# Antibody recognition of a glyoxalase-like domain protein

The target was a glyoxalase-like domain protein from Actinomycetes: MALKLTMIYQPVADLDRAVTFYRDTLGWDEAWRMGDTTAAFKIPDSEIEVMLDIPTDDPHGQSGFYEVADVDAYFAEKKDSVDFVVQPMDLPPIRYAAFKDPDGNVFRIYHSTDEAPEG

The starting antibody Fv, numbered sequentially along each chain, was: VH: QVQLVQSGAEVKKPGSSVKVSCKASGGTDVYVIYSWVRQAPGQGLEYLGEVDTVTDRTNYNKKFKGRVTITADKSTSTAYMELSSLRSEDTAVYYCARTDYLIHPTSDPFAYWGQGTMVTVSS VL: DVVMTQSPLSLPVTLGQPASISCRSSQSLVVGFNFSVLNWFQQRPGQSPRRLIYKVSYRSSGVPDRFSGSGSGTDFTLKISRVEAEDVGVYYCMQDVQLPYTFGQGTKLEIK

Modelled complex:
């Protein structure tokens, strides 16, 4: 089952300072924000975004968000050979899991659970 | 299940301050934000601000011009909202609400609400 | 600030009939993963608000399936497929994308 990188997660200590760097120093376009903890920038000439976030209890550092066709299927296929630090769970609007490589680098995997009503 | 229980009703004179408490029962290891929302009689809902219980970071609605102070005591699972320089238009029911973060940046927003605290400001 | 506009503000409905409430934001509520987020709350007479719907279309635990939410970007809808007497109250949409968080004006649902 293929992993498609869609976002680079980058923890930051100070969101305003980080936004100033990406917006003013790099000149990148802000894509979206959520609250005062999260902002995203579009990587030029790419569909991939950089997500800047003030983490709370997530010690995993910089990581990628990878879209998969089915998180539960990927987990079932890999669980005996891969260290899943987060087992599949619902985080509307996504289904989510996370695993480590042998050096502790984290992969965040998800798929959309779009439950919008069929009109 | 989380329950939020607020302190009792208050009658205050203009120019004074009020401090409302919000105690959570059913503590967990999750990341918690307490938000405060008010409702004047016959009116809609208005966000006052919030406190992040891990980092103590706060956000306030600028409409209140620094009259709002929101704090939390993680050891007692209690949030507080203090509104100073009270005016008659501050007469309202004040609600606390709680957002739990399971994995940042995703959240369970405003999932739990307190019963409300009536604050009456009159001379 | 993001302005949330509800329509209608007053909604008299016959028992057993459907109801629909519109909410429009002054700015896009699209966030990461190309999803929109918007919350719906119900306030029954004399009670605290309770969350019905979060992230546009996800029902809170214990909310009947006759309630549904839809929409994206700036336009959102709460539907009740078959109104019951217990549904009387005021319904609010709320955005939690941009601080300060803001509510719609409220829609008062009454049984006629």
């Amino acid at each position: 089952m293929a992993l498609k990188l869609t976002m680079i997660y980058q923890p930051v200590a100070d969101l305003d300072r980080a936004v100033t760097f990406y917006r003013d120093t790099l000149g990148w376009d802000e894509a979206w924000r959520m609250g005062d903890t999260t902002a995203a920038f579009k990587i030029p000439d790419s569909e991939i975004e950089v997500m800047l976030d003030i983490p709370t209890d997530d010690p995993h550092g910089q990581s990628g968000f990878y879209e998969v066709a089915d998180v539960d299927a990927y987990f079932a296929e890999k669980k005996d050979s891969v260290d899943f630090v987060v087992q599949p769970m619902d985080l509307p609007p996504i289904r989510y899991a996370a695993f480590k490589d042998p050096d502790g680098n984290v992969f965040r995997i998800y798929h959309s659970t779009d439950e919008a009503p069929e009109g | 299940q989380v329950q939020l229980v607020q302190s009792g009703a208050e009658v205050k004179k203009p120019g004074s301050s009020v401090k409302v408490s919000c105690k959570a029962s059913g503590g967990t290891d999750v990341y918690v934000i307490y938000s405060w929302v008010r409702q004047a009689p016959g009116q809609g809902l208005e966000y006052l601000g919030e406190v992040d219980t891990v980092t103590d970071r706060t956000n306030y609605n600028k409409k209140f011009k620094g009259r709002v102070t929101i704090t939390a005591d993680k050891s007692t699972s209690t949030a507080y909202m203090e509104l100073s320089s009270l005016r008659s238009e501050d007469t309202a029911v004040y609600y606390c609400a709680r957002t739990d973060y399971l994995i940042h940046p995703t959240s369970d927003p405003f999932a739990y609400w307190g019963q409300g605290t009536m604050v009456t400001v009159s001379s | 600030d993001v302005v949330m506009t509800q329509s209608p503000l007053s909604l008299p409905v016959t028992l057993g009939q459907p109801a629909s409430i519109s909410c429009r934001s002054s700015q896009s509520l699209v966030v990461g993963f190309n999803f929109s987020v918007l919350n719906w709350f119900q306030q029954r007479p004399g009670q605290s608000p309770r969350r019905l719907i979060y992230k546009v279309s996800y029902r809170s635990s214990g909310v009947p399936d006759r309630f549904s939410g839809s929409g994206s970007g700036t336009d959102f809808t709460l539907k009740i497929s078959r109104v019951e007497a217990e549904d009387v109250g005021v319904y609010y949409c709320m955005q939690d994308v941009q601080l300060p968080y803001t509510f719609g004006q409220g829609t008062k649902l009454e049984i006629k």

All structures and binding outcomes described here were predicted by computer, and none was measured.

## CDR-H3, CDR-L1 and the target's strands

The first mutant changed VH Thr106 to Phe in CDR-H3, where the threonine had rested against target Leu91. It was predicted to bind better and became the baseline. The ring kept Leu91 and also reached target Phe65 and Ile94, so a larger, nonpolar side chain probably covered this hydrophobic patch more fully than a short, polar one.

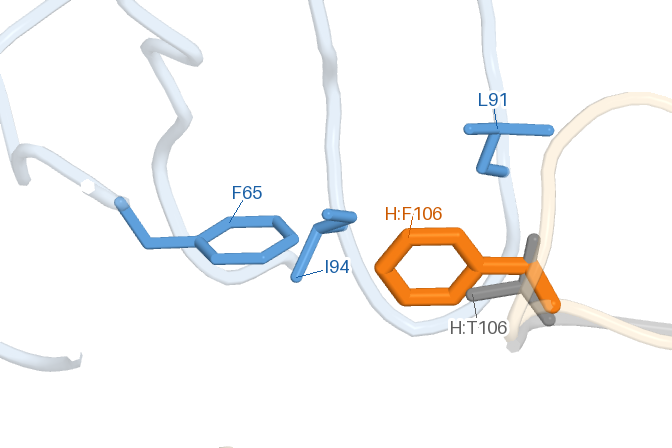
VH Thr106 to Phe beside target Phe65, Leu91 and Ile94, with the old side chain gray, the new one orange and target residues blue. In every panel, a dashed line is a polar contact in that particular model; only those that persist from model to model count as bonds in the text.

In CDR-L1, VL Phe33 lay against target Met7, Met51, Phe65, Ile94 and Tyr110. The predicted effect of changing VL Phe33 to Tyr was negative, and the baseline stood. Tyrosine only grazed Met7 and Tyr110. A hydroxyl is costly to bury without a partner, which may have kept the ring from settling into this largely nonpolar site.

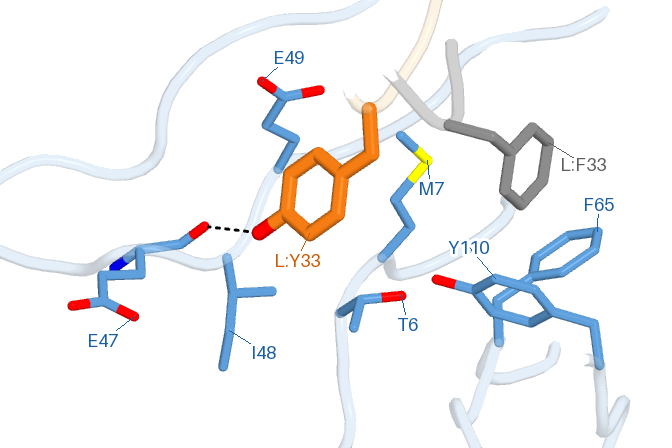
VL Phe33 to Tyr, near target Met7, Phe65 and Tyr110.

The next mutant combined VH Ile103 to Gln, VH Pro105 to Asp and VL Phe33 to Trp. On the target, the isoleucine had touched Val86, Leu91 and Tyr96, the proline Tyr9 and Met51, and the phenylalanine the site around Met7. This mutant was predicted to bind far worse and was set aside.

The pose shifted, Gln103 and Asp105 made only glancing contact, and VH His104 lost its hydrogen bonds to target Asp53 and Arg108. Trp33 still met target Met7 and Phe65 and hydrogen-bonded to Thr6 and Tyr110. Polar groups facing hydrophobic strands were a plausible cause, although no replacement could be blamed individually.

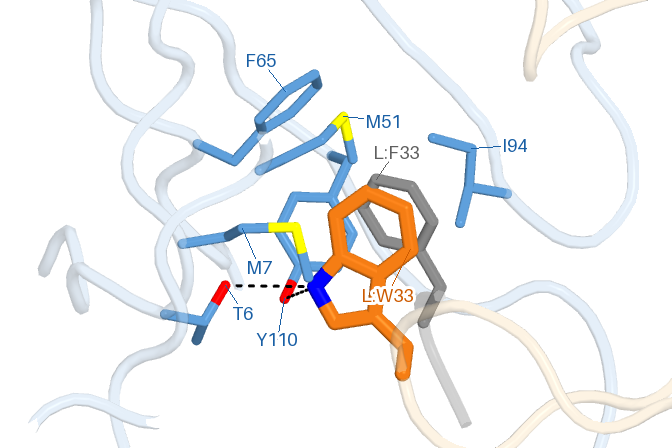
VL Phe33 to Trp, among target Thr6, Met7, Phe65 and Tyr110.

Changing VH Phe106 to Leu removed the ring that covered target Phe65, Leu91 and Ile94. Predicted binding was about the same, so phenylalanine stayed. Leucine held Leu91 and Ile94, while VH Ile103 took up Phe65 and gave up target Val86 and Leu91. Together with the threonine result, this suggested that position 106 needed hydrophobic bulk more than aromaticity.

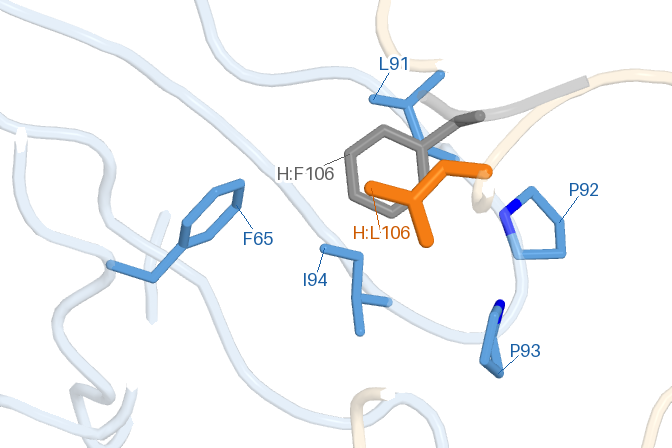
VH Phe106 to Leu, with target Phe65, Leu91 and Ile94.

## CDR-L3 and the loop at target Gly35

VL Asp96 only brushed target Met34 and Gly35. The replacement of VL Asp96 to Ile had an essentially neutral predicted effect and was not kept. Isoleucine settled against Met34, but VH Glu50 now lay near the like charge of target Asp36, which may have offset any benefit.

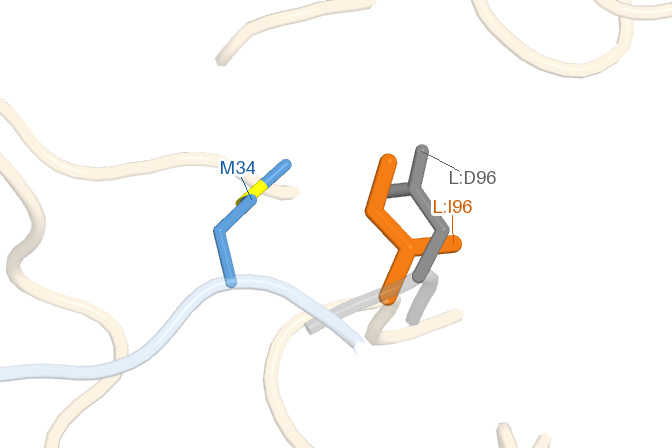
VL Asp96 to Ile, next to target Met34.

Its neighbor, VL Val97, shared a backbone-to-backbone hydrogen bond with target Gly35. With VL Val97 to Leu, the antibody was predicted to bind better, and this mutant became the baseline. The hydrogen bond persisted, and leucine added no evident contact of its own. Elsewhere, VH Pro105 gained target Met34 and Thr38 and VH His104 gained Thr37, while some other contacts lapsed. The benefit may have been indirect, but the contacts did not clearly explain it.

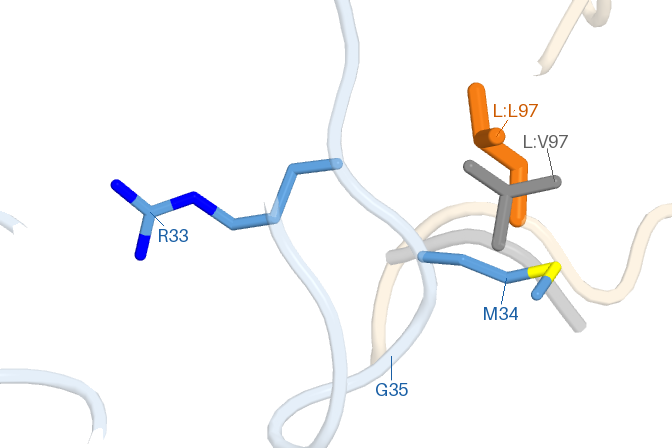
VL Val97 to Leu, alongside target Arg33, Met34 and Gly35.

## The VH loops around target Asp53

Another mutant carried VH Thr55 to Ile, VH Leu102 to Tyr and VH His104 to Leu. The threonine had skimmed target Ile54 and Pro55, the leucine had touched Met89, and the histidine had lain against Thr37, Asp53 and Thr56, hydrogen-bonding to Asp53. The predicted effect was negative, leaving the baseline unchanged.

Ile55 reached target Thr37, Ile54 and Thr56, while Tyr102 met target Leu91 and Tyr96 and hydrogen-bonded to Asp58. Leu104 touched only target Met34. Depriving Asp53 of its polar partner may have outweighed the added packing, though the histidine replacement was never tested alone.

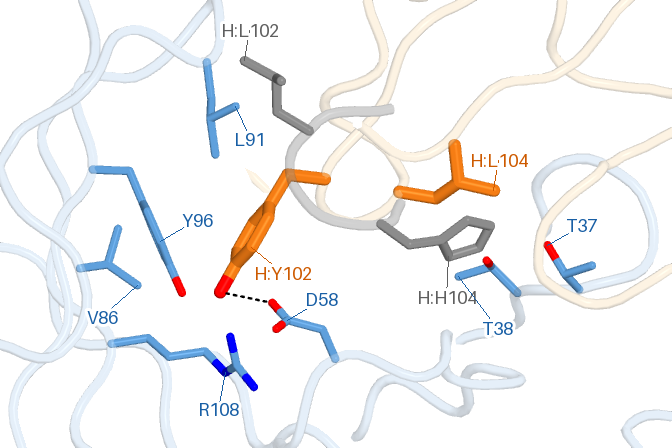
VH His104 to Leu and VH Leu102 to Tyr, with target Thr37, Asp58, Leu91 and Tyr96.

## The VL framework, CDR-L1 and CDR-L2

The framework residue VL Tyr54 leaned on target Pro92. Changing VL Tyr54 to Phe left predicted binding much as it was, and tyrosine was retained. Phenylalanine made the same contact, suggesting that the hydroxyl contributed little.

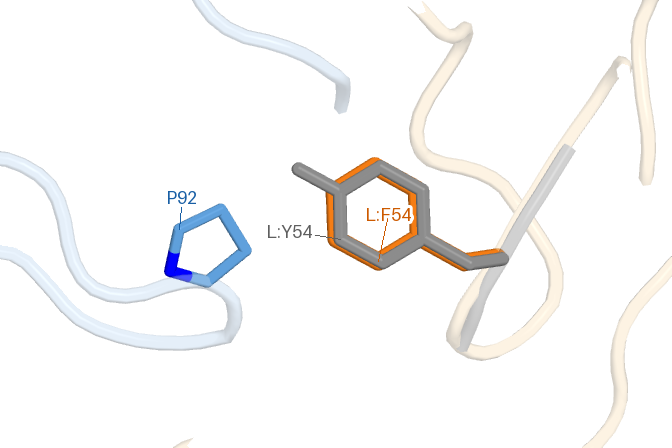
VL Tyr54 to Phe, beside target Pro92.

VL Gly32 to Ile introduced a branched side chain where glycine had scarcely reached target Trp32. The mutant was predicted to bind worse and was dropped. Isoleucine contacted target Met7, Trp32 and Met51, but the adjacent VL Phe33 lost Met7. The new side chain may have competed with that ring for space, or strained a loop conformation that suited glycine.

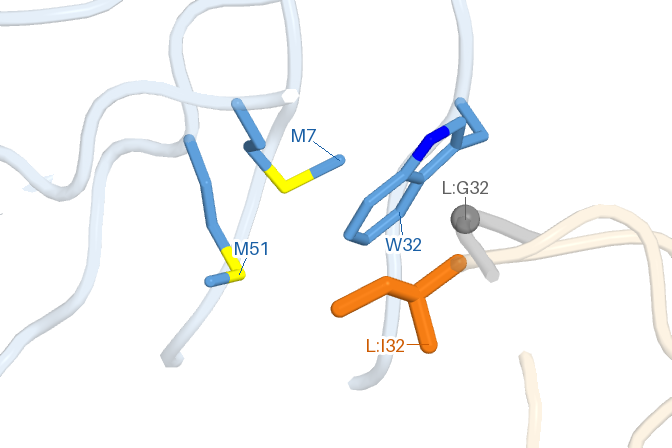
VL Gly32 to Ile, among target Met7, Trp32 and Met51.

In CDR-L2, VL Tyr58 covered target Pro92 and Pro93 and hydrogen-bonded to the backbone and side chain of Thr113. The predicted effect of VL Tyr58 to Phe was neutral, so the baseline held. The hydrogen bonds disappeared, but the ring lay against the prolines and Thr113. Those bonds perhaps did little more than replace bonds to water.

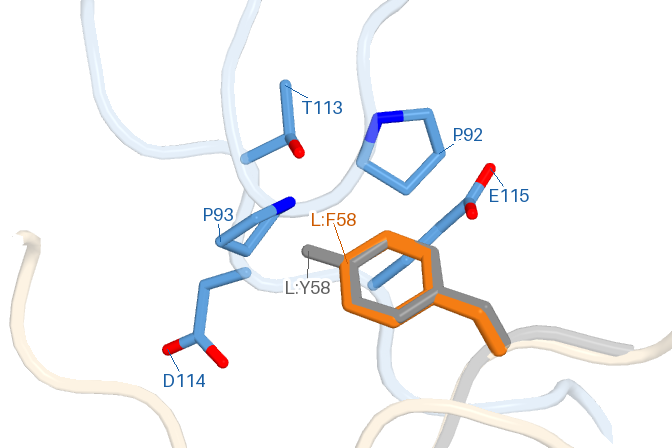
VL Tyr58 to Phe, with target Pro92, Pro93 and Thr113.

## The target loops at Asp36 and Asp114

VH Arg57, in CDR-H2, formed a salt bridge with target Asp36 and a hydrogen bond to its backbone. A mutant with VH Arg57 to Tyr was predicted to bind worse, and arginine remained. Tyrosine instead hydrogen-bonded to the backbone of target Ala13 and touched Ile54. These neutral contacts apparently could not make up for the lost charge pair.

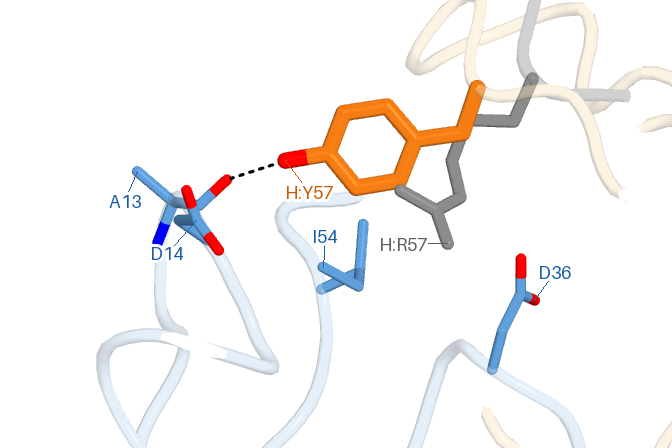
VH Arg57 to Tyr, near target Ala13, Asp36 and Ile54.

On the other chain, VL Ser57 to Lys placed a positive charge where serine had touched target Glu115. It made no appreciable difference to predicted binding and was not adopted. Lysine lay against target Asp114 and hydrogen-bonded to its backbone without forming a salt bridge, while VL Lys55 lost its packing against target Pro92. The changes probably amounted to an even trade.

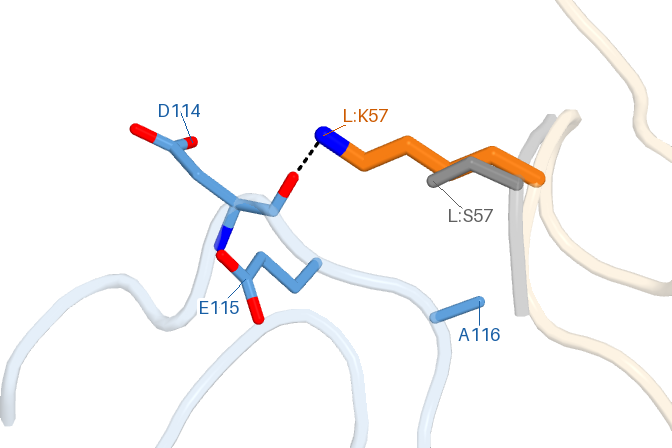
VL Ser57 to Lys, beside target Asp114, Glu115 and Ala116.

VL Tyr58 to Phe was then combined with VL Leu97 to Thr and VL Leu99 to Ile. The tyrosine had engaged target Pro92, Pro93 and Thr113, Leu97 had bonded to the backbone of target Gly35, and Leu99 had covered target Gly35 and Asp36. Together they had a negative predicted effect, and none was carried forward.

Phe58 kept the prolines and reached target Glu115 and Ala116, and Thr97 preserved the backbone bond. However, Ile99 lost target Asp36, and VH Pro105 lost target Met34. Because Phe58 alone had been neutral, suspicion fell on one or both CDR-L3 replacements.

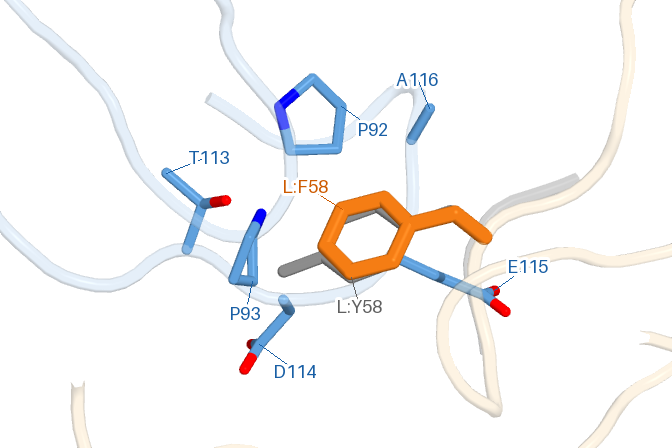
VL Tyr58 to Phe, with target Pro92, Pro93, Thr113, Glu115 and Ala116.

The serine beside target Glu115 was varied again, as VL Ser57 to His. This mutant was predicted to bind about as well as the baseline, which was retained. Histidine touched target Asp114 and hydrogen-bonded to it. As with lysine, a new polar contact with this loop seemed to bring little net gain.

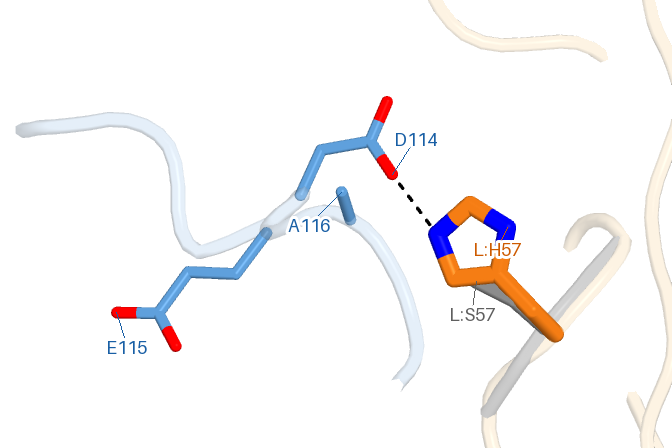
VL Ser57 to His, near target Asp114, Glu115 and Ala116.

## The surface around target Met7 and Met51

VL Phe33 to Leu put a smaller, aliphatic side chain in place of the ring, which in this baseline touched target Met7, Phe65, Ile94 and Tyr110. The predicted effect was negative, and phenylalanine stayed. Leucine reached only Tyr110. Since tyrosine had also fared poorly, the site appeared to favor a side chain that was both broad and wholly nonpolar.

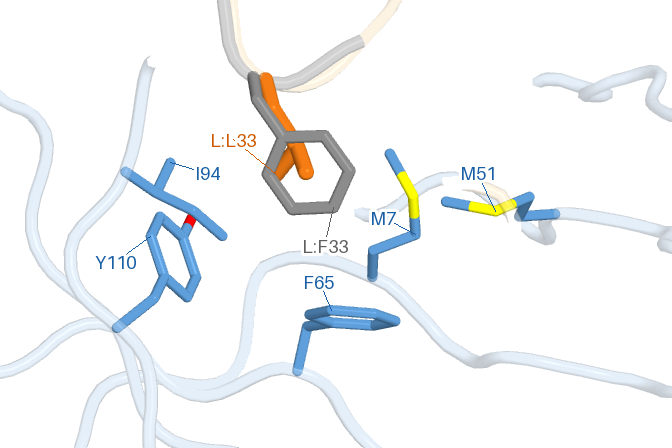
VL Phe33 to Leu, among target Met7, Phe65, Ile94 and Tyr110.

A further mutant joined VL Phe33 to Met, VL Phe35 to Tyr and VL Leu97 to Thr. The original residues had respectively occupied the site around target Met7, rested on Pro93 and bonded to Gly35. It was predicted to bind far worse and was discarded.

Each new residue kept its predecessor's partners, so the direct contacts did not explain so large a drop. Farther away, VH His104 lost target Thr37, and VH Pro105 lost target Met34 and Thr38, the very contacts that had appeared with VL Leu97. This hinted at a role for position 97 without isolating it.

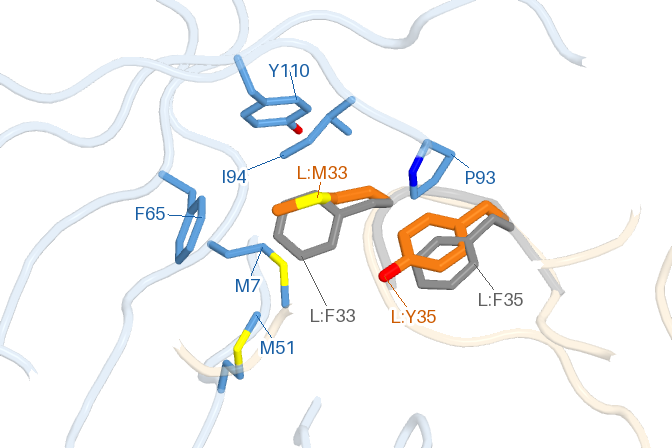
VL Phe33 to Met and VL Phe35 to Tyr, with target Met7, Phe65, Pro93 and Tyr110.

VH Leu102 to Ile, VH Pro105 to Ile and VL Leu97 to Gln were also made together. On the target, the VH leucine had touched Met89, the proline had met Met34, Thr38, Met51 and Asp53, and the VL leucine had bonded to Gly35. The mutant was predicted to bind better and became the baseline.

Ile102 stayed on target Met89, while Ile105 lay against target Trp32, Met34 and Met51, a hydrophobic group well matched to its side chain. Gln97 kept the Gly35 bond and added a hydrogen bond to the backbone of target Arg33. Either the new packing or the new bond could have helped, and their contributions could not be separated.

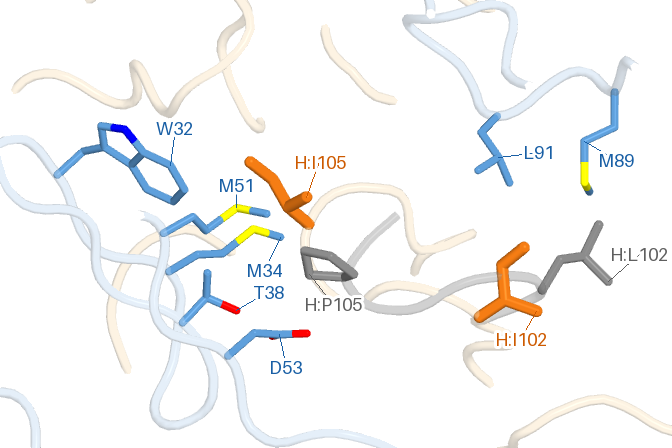
VH Pro105 to Ile and VH Leu102 to Ile, with target Trp32, Met34, Met51 and Met89.

## The interface as a whole

That mutant was the best of the series and was predicted to bind far better than the starting antibody. Relative to the start, it carried VH Leu102 to Ile, VH Pro105 to Ile, VH Thr106 to Phe and VL Val97 to Gln.

Its sequence was: VH: QVQLVQSGAEVKKPGSSVKVSCKASGGTDVYVIYSWVRQAPGQGLEYLGEVDTVTDRTNYNKKFKGRVTITADKSTSTAYMELSSLRSEDTAVYYCARTDYIIHIFSDPFAYWGQGTMVTVSS VL: DVVMTQSPLSLPVTLGQPASISCRSSQSLVVGFNFSVLNWFQQRPGQSPRRLIYKVSYRSSGVPDRFSGSGSGTDFTLKISRVEAEDVGVYYCMQDQQLPYTFGQGTKLEIK

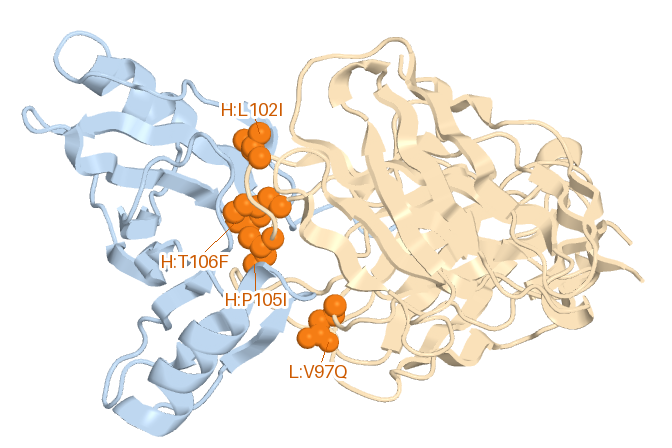
The whole final complex, with the target pale blue, the antibody pale orange and the side chains that differ from the start as orange spheres.

The predictions favored nonpolar coverage of the target's strands. That meant phenylalanine at VL 33 against target Met7, Phe65 and Tyr110, and phenylalanine or leucine at VH 106 against target Leu91 and Ile94. The best design extended this surface with isoleucines at VH 102, 103 and 105, although none was assessed alone.

Among polar contacts, the predictions favored VH Arg57 paired with target Asp36 and, less certainly, keeping VH His104. VL 97 held the backbone of target Gly35 in every variant tried there, with leucine preferred to valine and glutamine present in the best combination. Either tyrosine or phenylalanine served at VL 54 and 58 beside target Pro92, while extra contacts from VL 57 or 96 brought no predicted gain.

The predictions argued against tyrosine or leucine at VL 33, a bulky isoleucine at VL 32, and giving up the salt bridge at VH 57. On the weaker evidence of combined replacements, they also disfavored polar or charged side chains at VH 103 and 105 and threonine at VL 97.